The target is a nuclear transport factor 2 (NTF2) family protein from Burkholderiales.

Target sequence: MSEISTKGRELYAALNSGDADALARLLRDDFSGCLSPGLPRGLGKTYGGLNAMMGEAWAVVDQLFDLDVEVDQLFEAGDMLIARGMYHGTAKQSGKAFRAAFAHFWHYDGTQFSQLQQITDTGLWRDAIE

Starting binder, a nanobody numbered sequentially along its chain: QVQLAESGGGLVQAGGSLRLSCAASGRTSSIVAMGWFRQAPGKERDFVAGIRFVSGSIYYADSVKGRFTITRDNYKNTLYLQMDSLKPEDTAVYYCKGKVMAPDGINARSVWGQGTLVTVSS

The predicted pose of the binder on its target:
């Protein structure tokens, strides 16, 4: 198994377990996270820096949703790791469940991940929270 | 495999209190989060409260904040829900949920208990 795939598997284990220390080890301090435009509550934007991604994006998502990230396939393209899978979520306020497909595009610098682009069906997220 | 067993439900007057327990058994070291959900007849299963095991972060639904307290006994592998100032609207079957890391080491799955009925009379 390649280095990028090994680190990618650790990354998803950390995301699903909520291991912030592991995430901080795997992601650059200047990490850039781009969440899909149209995600509810203004979440669909670019976050510059690991602290912003952790505190303004992932922490807020976790506050609003009980969310499992299911990866069904990992692909490598040079310094990019692409994950395909399914979000399994429940909006905490409404109780509505949803299943939204995703693709995650991660850039890897040989040591840490530097960038995420998330693509998902934002309508399903919006319908669940409202 | 992880198994969850809820207890502590019952009939209580409005304004009263109950404490629910959820005992986890089996591969309990694979559990990374636990929480409580509830389902009233004809409704979706609503989130009530949850704990992330690694971070210790605790979350409550707005409808129960200040009235319910979630706690965990790591030694007993047991999750508790202290429910105070109960209202008729809190009447539901309460389910314990565990988020369990799958053997593939990257994905997680939900496991559910069978539920315990809480009835709050006016």
């Amino acid at each position: 198994m390649s280095e990028i795939s090994t680190k990618g598997r650790e990354l998803y284990a950390a995301l699903n377990s909520g291991d912030a220390d592991a995430l901080a080890r795997l992601l650059r301090d200047d990490f850039s996270g781009c969440l899909s435009p149209g995600l509810p509550r203004g979440l669909g934007k670019t976050y510059g820096g690991l602290n912003a991604m952790m505190g303004e994006a992932w922490a807020v998502v976790d506050q609003l949703f009980d969310l499992d990230v299911e990866v069904d396939q990992l692909f490598e393209a040079g310094d990019m790791l692409i994950a395909r899978g399914m979000y399994h979520g429940t909006a905490k306020q409404s109780g509505k469940a949803f299943r939204a497909a995703f693709a995650h595009f991660w850039h890897y610098d040989g040591t840490q991940f530097s960038q995420l682009q998330q693509i998902t069906d934002t309508g399903l997220w919006r319908d669940a929270i409202e | 495999q992880v198994q969850l067993a809820e207890s502590g439900g019952g009939l209580v007057q409005a304004g009263g209190s109950l404490r629910l327990s959820c005992a986890a058994s089996g591969r309990t070291s694979s559990i990374v989060a636990m929480g409580w959900f509830r389902q009233a007849p004809g409704k979706e299963r609503d989130f009530v409260a949850g704990i992330r095991f690694v971070s210790g972060s605790i979350y409550y639904a707005d409808s129960v904040k200040g009235r319910f307290t979630i706690t965990r006994d790591n030694y007993k592998n047991t999750l508790y829900l202290q429910m105070d100032s109960l209202k008729p609207e809190d009447t539901a079957v309460y389910y314990c949920k565990g988020k369990v890391m799958a053997p593939d080491g990257i994905n997680a799955r939900s496991v559910w208990g069978q539920g315990t009925l809480v009835t709050v009379s006016s």

All structures and outcomes below are computed by a structure prediction model, not measured, and real binding may differ.

It is through V32Q + R52A + A108S that the binder is modified, and its predicted affinity for the target falls sharply. In CDR2, the incumbent's R52 forms a salt bridge with target D62; A52 loses it and touches target D19 instead. In CDR1, V32 rests against target S17, while Q32 only grazes target A13. In CDR3, S108 keeps A108's contact with target N16. The binder also settles differently on the target, so the causes cannot be separated, though the lost charge pair plausibly contributes. The incumbent stays.

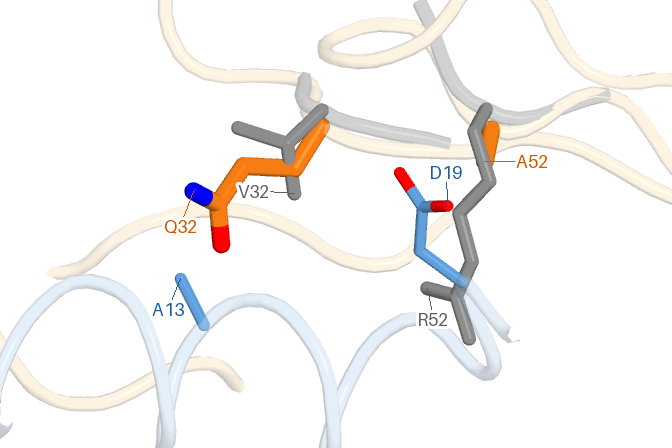
Close-up of R52A and V32Q near target A13 and D19, with old side chains gray, new ones orange and target residues blue. In every panel, a dashed line is a polar contact in that particular model; some don't hold up in repeat predictions, and the text doesn't count them.

With R52V + K99D + M101T in place, predicted binding to the target is far weaker than for the incumbent, which is retained. The model does not place this variant reliably, so its new contacts cannot be read. In the incumbent, R52 pairs with target D62, and M101 in CDR3 lies against target A13 and N16. K99, also in CDR3, forms a salt bridge with target D68, and its side chain hydrogen-bonds to the backbone of target N16 and L67. D99 would reverse the charge facing an acidic residue, a likely cost.

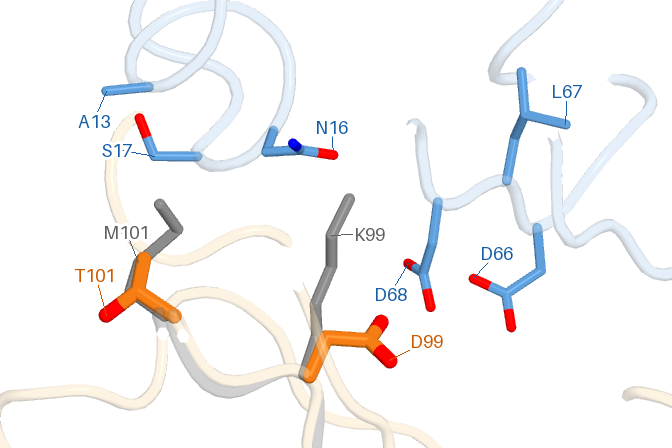
Close-up of K99D and M101T with target A13, N16, S17, D66, L67 and D68.

The R52H + Y59N + S110D variant is expected to show weaker binding than the incumbent, which stays in place. H52 keeps a hydrogen bond to target D62 but not the salt bridge. In CDR2, Y59 hydrogen-bonds to target D62 and lies against D62 and Q63; N59 has only slight contact there and with target K92. In CDR3, S110 hydrogen-bonds to target D68, whereas D110 sets a second negative charge beside it. That repulsion may contribute, but the three shares are not separated.

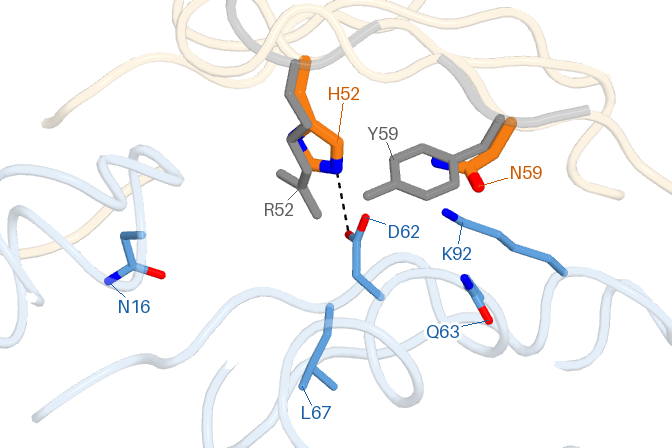
Close-up of Y59N and R52H with target N16, D62, Q63, L67 and K92.

Relative to the incumbent, D104N + N107D makes the predicted interaction with the target neither clearly stronger nor weaker, and it is not carried forward. Both positions are in CDR3. The backbone of D104 hydrogen-bonds to target R9; N104 has no lasting contact. D107 keeps N107's contact with target E70 and its side-chain hydrogen bond to the backbone of V71. Elsewhere, A108 and S110 gain contacts with the target's V69 and D68, while Y59 loses its contact with D62 and Q63, and K99 its salt bridge with D68. These gains and losses may offset one another.

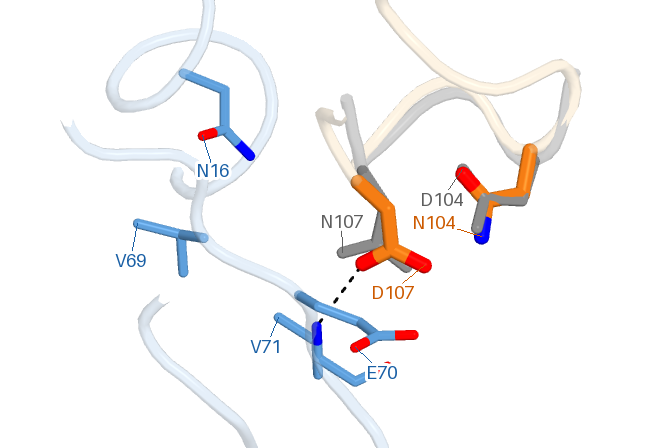
Close-up of N107D and D104N with target N16, V69, E70 and V71.

It is through S55P + Y59W + I106L that the binder is modified, and its predicted affinity for the target falls sharply, leaving the incumbent unchanged. W59 loses the hydrogen bond to target D62 and lies against target Q63 and K92. In CDR3, L106 keeps I106's contact with target R9 and its backbone hydrogen bond to N16, and adds target Y12 and V71. P55, in CDR2, grazes target G18 just as S55 does. The neighboring V54 loses its contact with target D19. The contacts alone do not explain so large a drop.

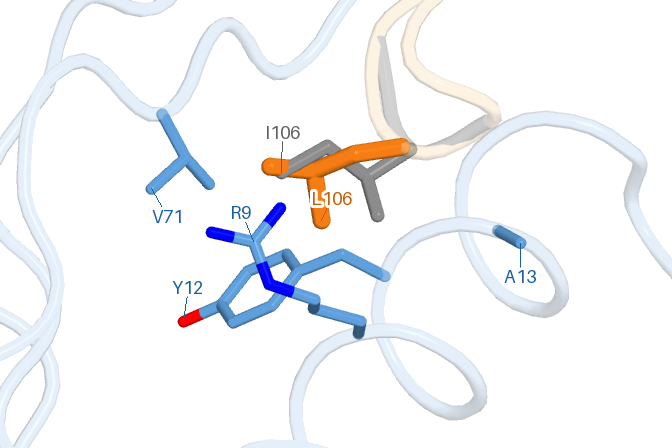
Close-up of I106L with target R9, Y12, A13 and V71.

With R52W + A108V + R109A + S110H in place, predicted binding to the target is stronger than for the incumbent, and this design replaces it. W52 gives up the salt bridge but hydrogen-bonds to target D62 and covers N16, S17, G18 and D62. V108 touches target D68 as well as N16. H110 keeps the hydrogen bond to target D68 and adds contact with it. Neither R109 nor A109 has a lasting contact. K99 gains a salt bridge with target D66 but loses its contacts with N16, as does M101. The broad aromatic surface at 52 may help, though no variant isolates it.

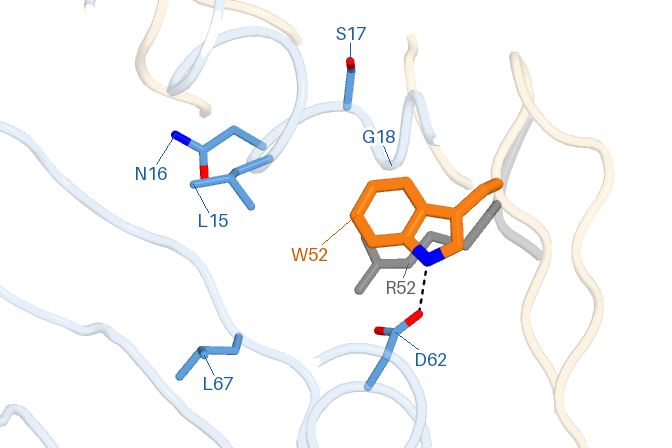
Close-up of R52W with target L15, N16, S17, G18, D62 and L67.

The W52T + S55Q + G105F + H110K variant is expected to show far weaker binding than the incumbent, which remains the reference. Again the model gives no dependable placement. What is at risk is W52's broad contact and H110's hydrogen bond to target D68; S55 and G105 (CDR3) only brush target G18 and A13. Threonine is much smaller than tryptophan and cannot cover the same surface, a plausible part of the loss.

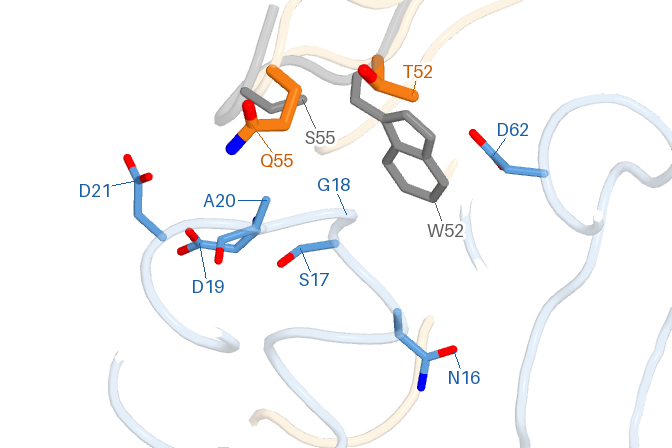
Close-up of W52T and S55Q with target N16, S17, G18, D19, A20, D21 and D62.

Relative to the incumbent, S30T + V54K makes the predicted interaction with the target stronger, and the variant becomes the new incumbent. In CDR2, K54 keeps V54's contact with target D19 and adds a salt bridge to it. In CDR1, T30, like S30, has no lasting contact. Y59 loses its hydrogen bond to target D62. The new pairing of opposite charges is the likeliest reason for the gain.

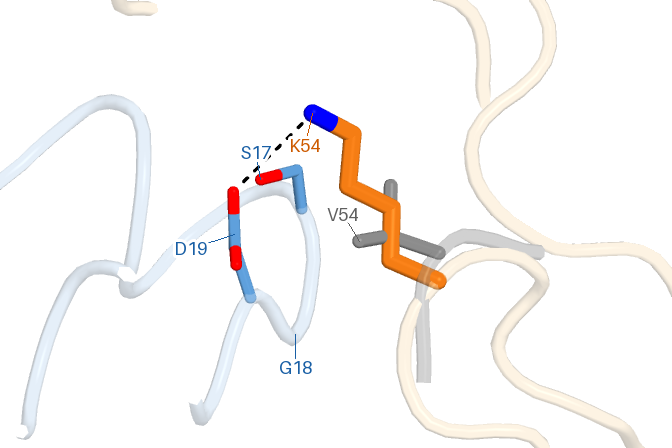
Close-up of V54K with target S17, G18 and D19.

It is through W52Q + G105M that the binder is modified, and its predicted affinity for the target falls sharply; the incumbent is kept. Q52 retains only slight contact with target S17 and D62, losing the hydrogen bond to D62 and the contact with N16 and G18. M105 brushes target A13, much as G105 does. Y59 regains its hydrogen bond to target D62. Because contact at 105 hardly changes, the lost aromatic surface at 52 is the likelier cause.

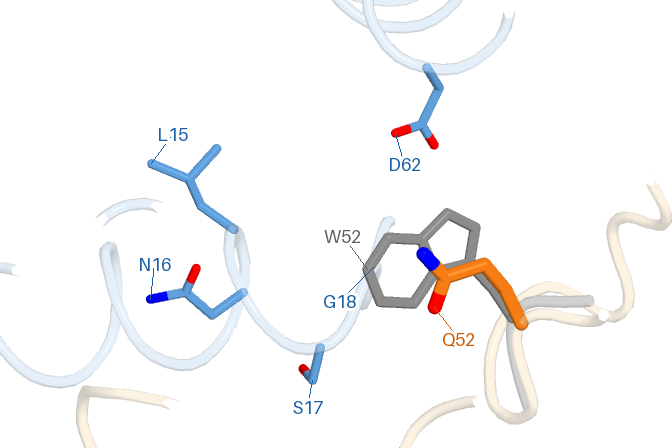
Close-up of W52Q with target L15, N16, S17, G18 and D62.

With W52M + K99R + V108T + H110T in place, predicted binding to the target is far weaker than for the incumbent, which holds its position. M52 only skims target S17 and G18. R99 keeps the salt bridge with target D68 but loses the one with D66. T108 still touches target N16 and hydrogen-bonds to D68, while T110 loses H110's hydrogen bond to D68. K54's salt bridge with target D19 also disappears. The loss of several polar and charged contacts together may account for the result.

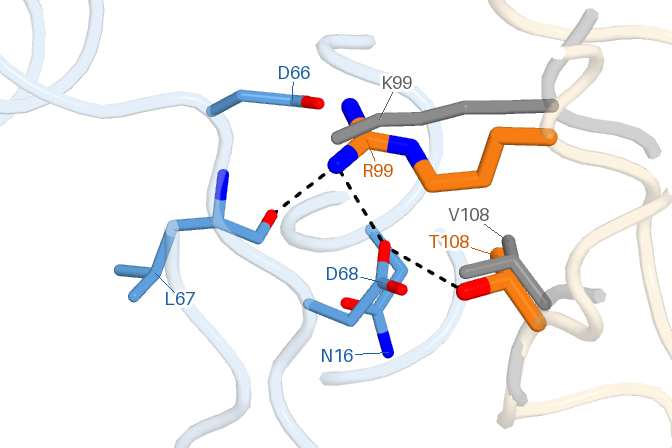
Close-up of K99R and V108T with target N16, D66, L67 and D68.

The S55L + K97H + N107I + V108M variant is expected to show far weaker binding than the incumbent, so nothing is carried forward. The placement is too uncertain to describe new contacts. In the incumbent, K97 in CDR3 forms a salt bridge with target D66, and N107 lies against target E70 and hydrogen-bonds through its side chain to the backbone of V71. Isoleucine's side chain cannot form that hydrogen bond, one plausible contribution.

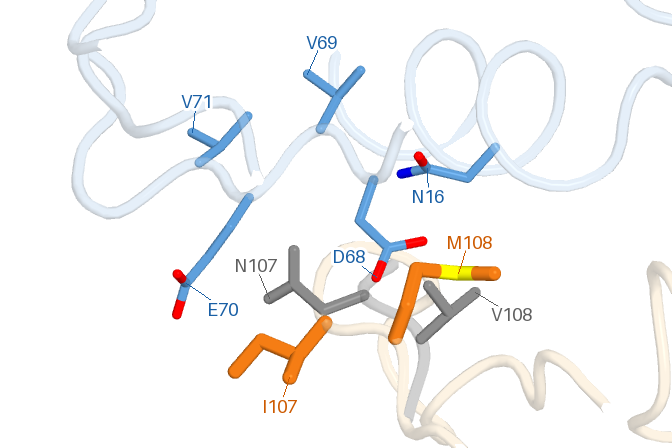
Close-up of N107I and V108M with target N16, D68, V69, E70 and V71.

Relative to the incumbent, V32P + G105P + N107R makes the predicted interaction with the target much weaker, and the substitutions are dropped. P32 keeps V32's contact with target S17, P105 gains firmer contact with target R9 and A13, and R107 forms a salt bridge with target E70. Yet R107 loses the hydrogen bond to the backbone of V71, and the binder's placement changes. K99 loses its salt bridge with target D66, and I106 its backbone hydrogen bond to N16. These losses may outweigh the new charge pair.

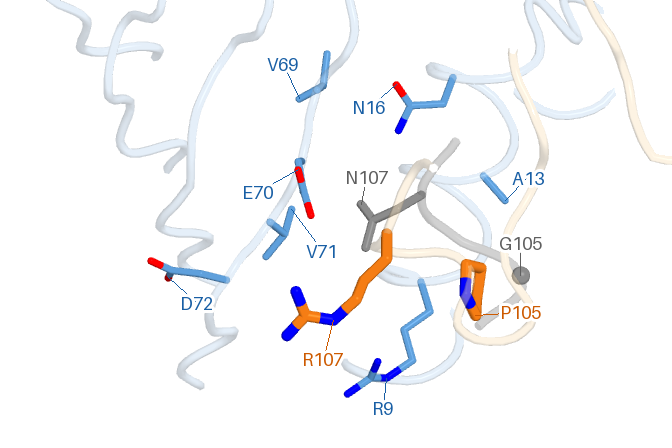
Close-up of N107R and G105P with target R9, A13, N16, V69, E70, V71 and D72.

It is through V32F + Y59G + G105K that the binder is modified, and its predicted affinity for the target falls sharply, so the incumbent persists. F32 extends V32's contact from target S17 to N16. G59 has no side chain to replace Y59's contact with target D62 and Q63, a likely cost. K105 only brushes target R9 and A13. K99 also loses its hydrogen bond to the backbone of target L67.

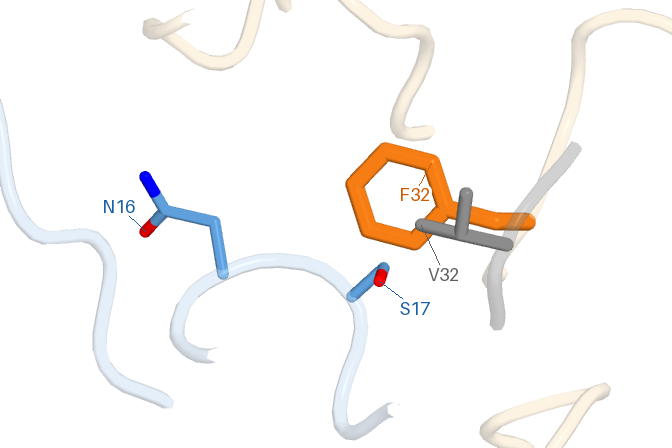
Close-up of V32F with target N16 and S17.

With K54L + S55T + K99R + G105K in place, predicted binding to the target is weaker than for the incumbent, which is kept. L54 still touches target D19 but, being uncharged, cannot form the salt bridge, a probable contribution. R99 keeps the salt bridge with target D66 and loses the one with D68, while gaining a hydrogen bond to the backbone of N16. T55 and K105 make only slight contacts, as S55 and G105 do.

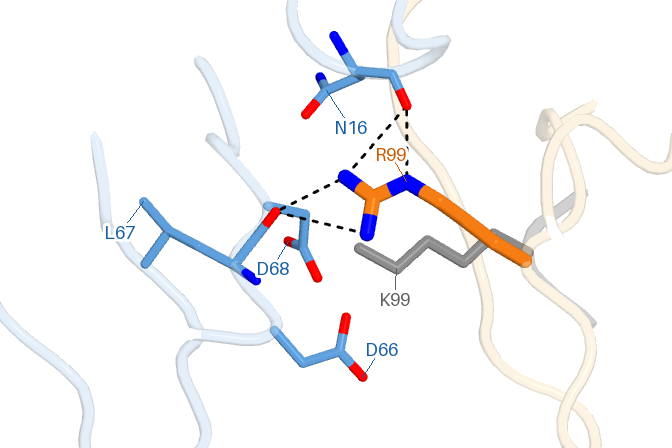
Close-up of K99R with target N16, D66, L67 and D68.

The A33G + K97R + A102L variant is expected to show stronger binding than the incumbent, and it takes over that role. R97 keeps K97's salt bridge with target D66. Positions 33 (CDR1) and 102 (CDR3) have no lasting target contact before or after. Elsewhere in CDR3, M101 gains contact with target A13, and the backbone of D104 a hydrogen bond to R9. These may contribute, but the contacts do not show which substitution matters.

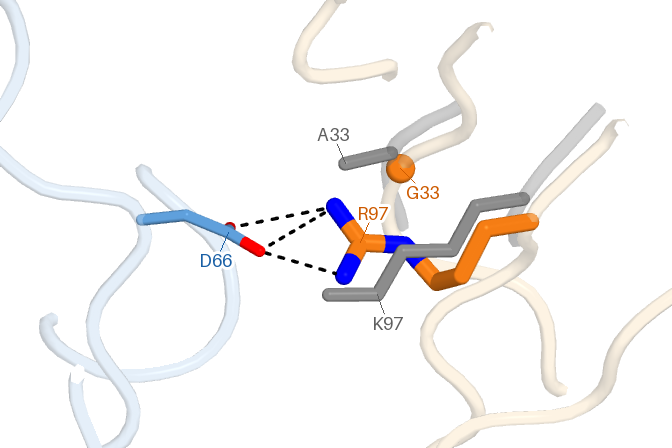
Close-up of K97R and A33G with target D66.

Relative to the incumbent, W52M + S55G + R97K + K99R makes the predicted interaction with the target much weaker, and the incumbent stands. M52 touches only target S17, losing the contact with N16 and G18 and the hydrogen bond to D62. K97 and R99 keep their salt bridges, with D66 and with D66 and D68 respectively, and G55 still grazes G18. The smaller, non-aromatic side chain at 52 is the most visible loss and a likely reason.

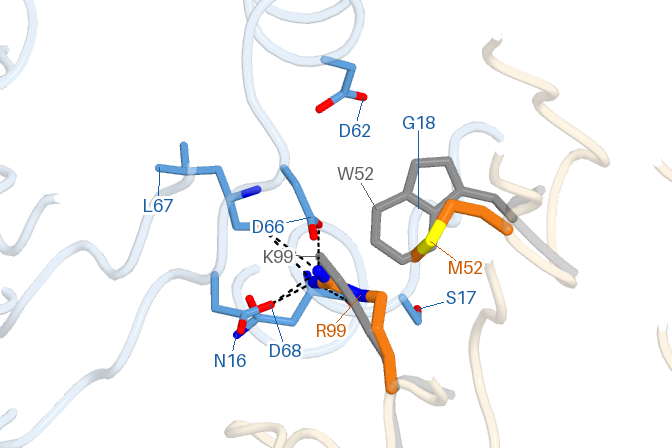
Close-up of K99R and W52M with target N16, S17, G18, D62, D66, L67 and D68.

The overall best is therefore the design reached with A33G + K97R + A102L, whose predicted binding is far stronger than that of the starting nanobody.

Best design: QVQLAESGGGLVQAGGSLRLSCAASGRTSTIVGMGWFRQAPGKERDFVAGIWFKSGSIYYADSVKGRFTITRDNYKNTLYLQMDSLKPEDTAVYYCRGKVMLPDGINVAHVWGQGTLVTVSS

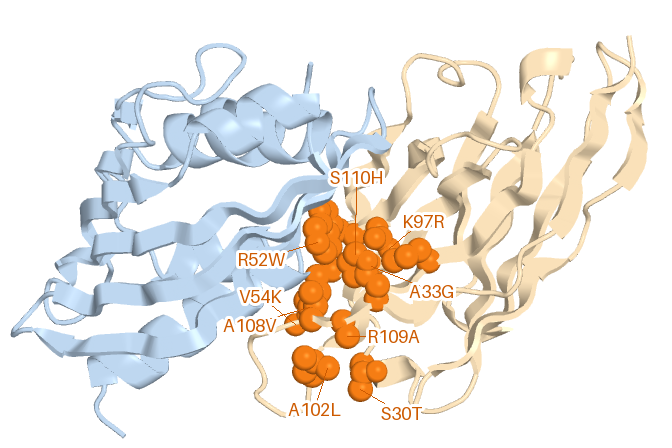
The whole final complex, with the target pale blue, the binder pale orange and the side chains that differ from the start shown as orange spheres.

The predictions favor a binder that answers the target's acidic surface with positive charge and covers its N16–G18 stretch with an aromatic side chain. Position 52 carries much of this: tryptophan is favored, and every step replacing it with threonine, glutamine or methionine is predicted far weaker, though always alongside other substitutions. Position 54 suits lysine, which pairs with target D19. Position 97 suits arginine or lysine, either of which pairs with D66. Position 99 also wants positive charge, for D66 and D68; lysine is the safer choice, since arginine appears only in weaker combinations that may fail for other reasons.

Tyrosine at 59 is worth keeping against target D62 and Q63, as asparagine, tryptophan and glycine all appear in weaker variants. Position 107 needs a side chain that hydrogen-bonds to the backbone of V71: asparagine does so, and aspartate seems tolerated. Valine at 108 and histidine at 110 suit the area around D68, though their gain came in a joint step. At 32, valine is the cautious choice.

What to avoid, on these predictions, is a small or non-aromatic residue at 52, and probably negative charge at 99 or 110, facing the target's own acids. New contacts are no guarantee either: several variants gain some and are still predicted to bind far less well.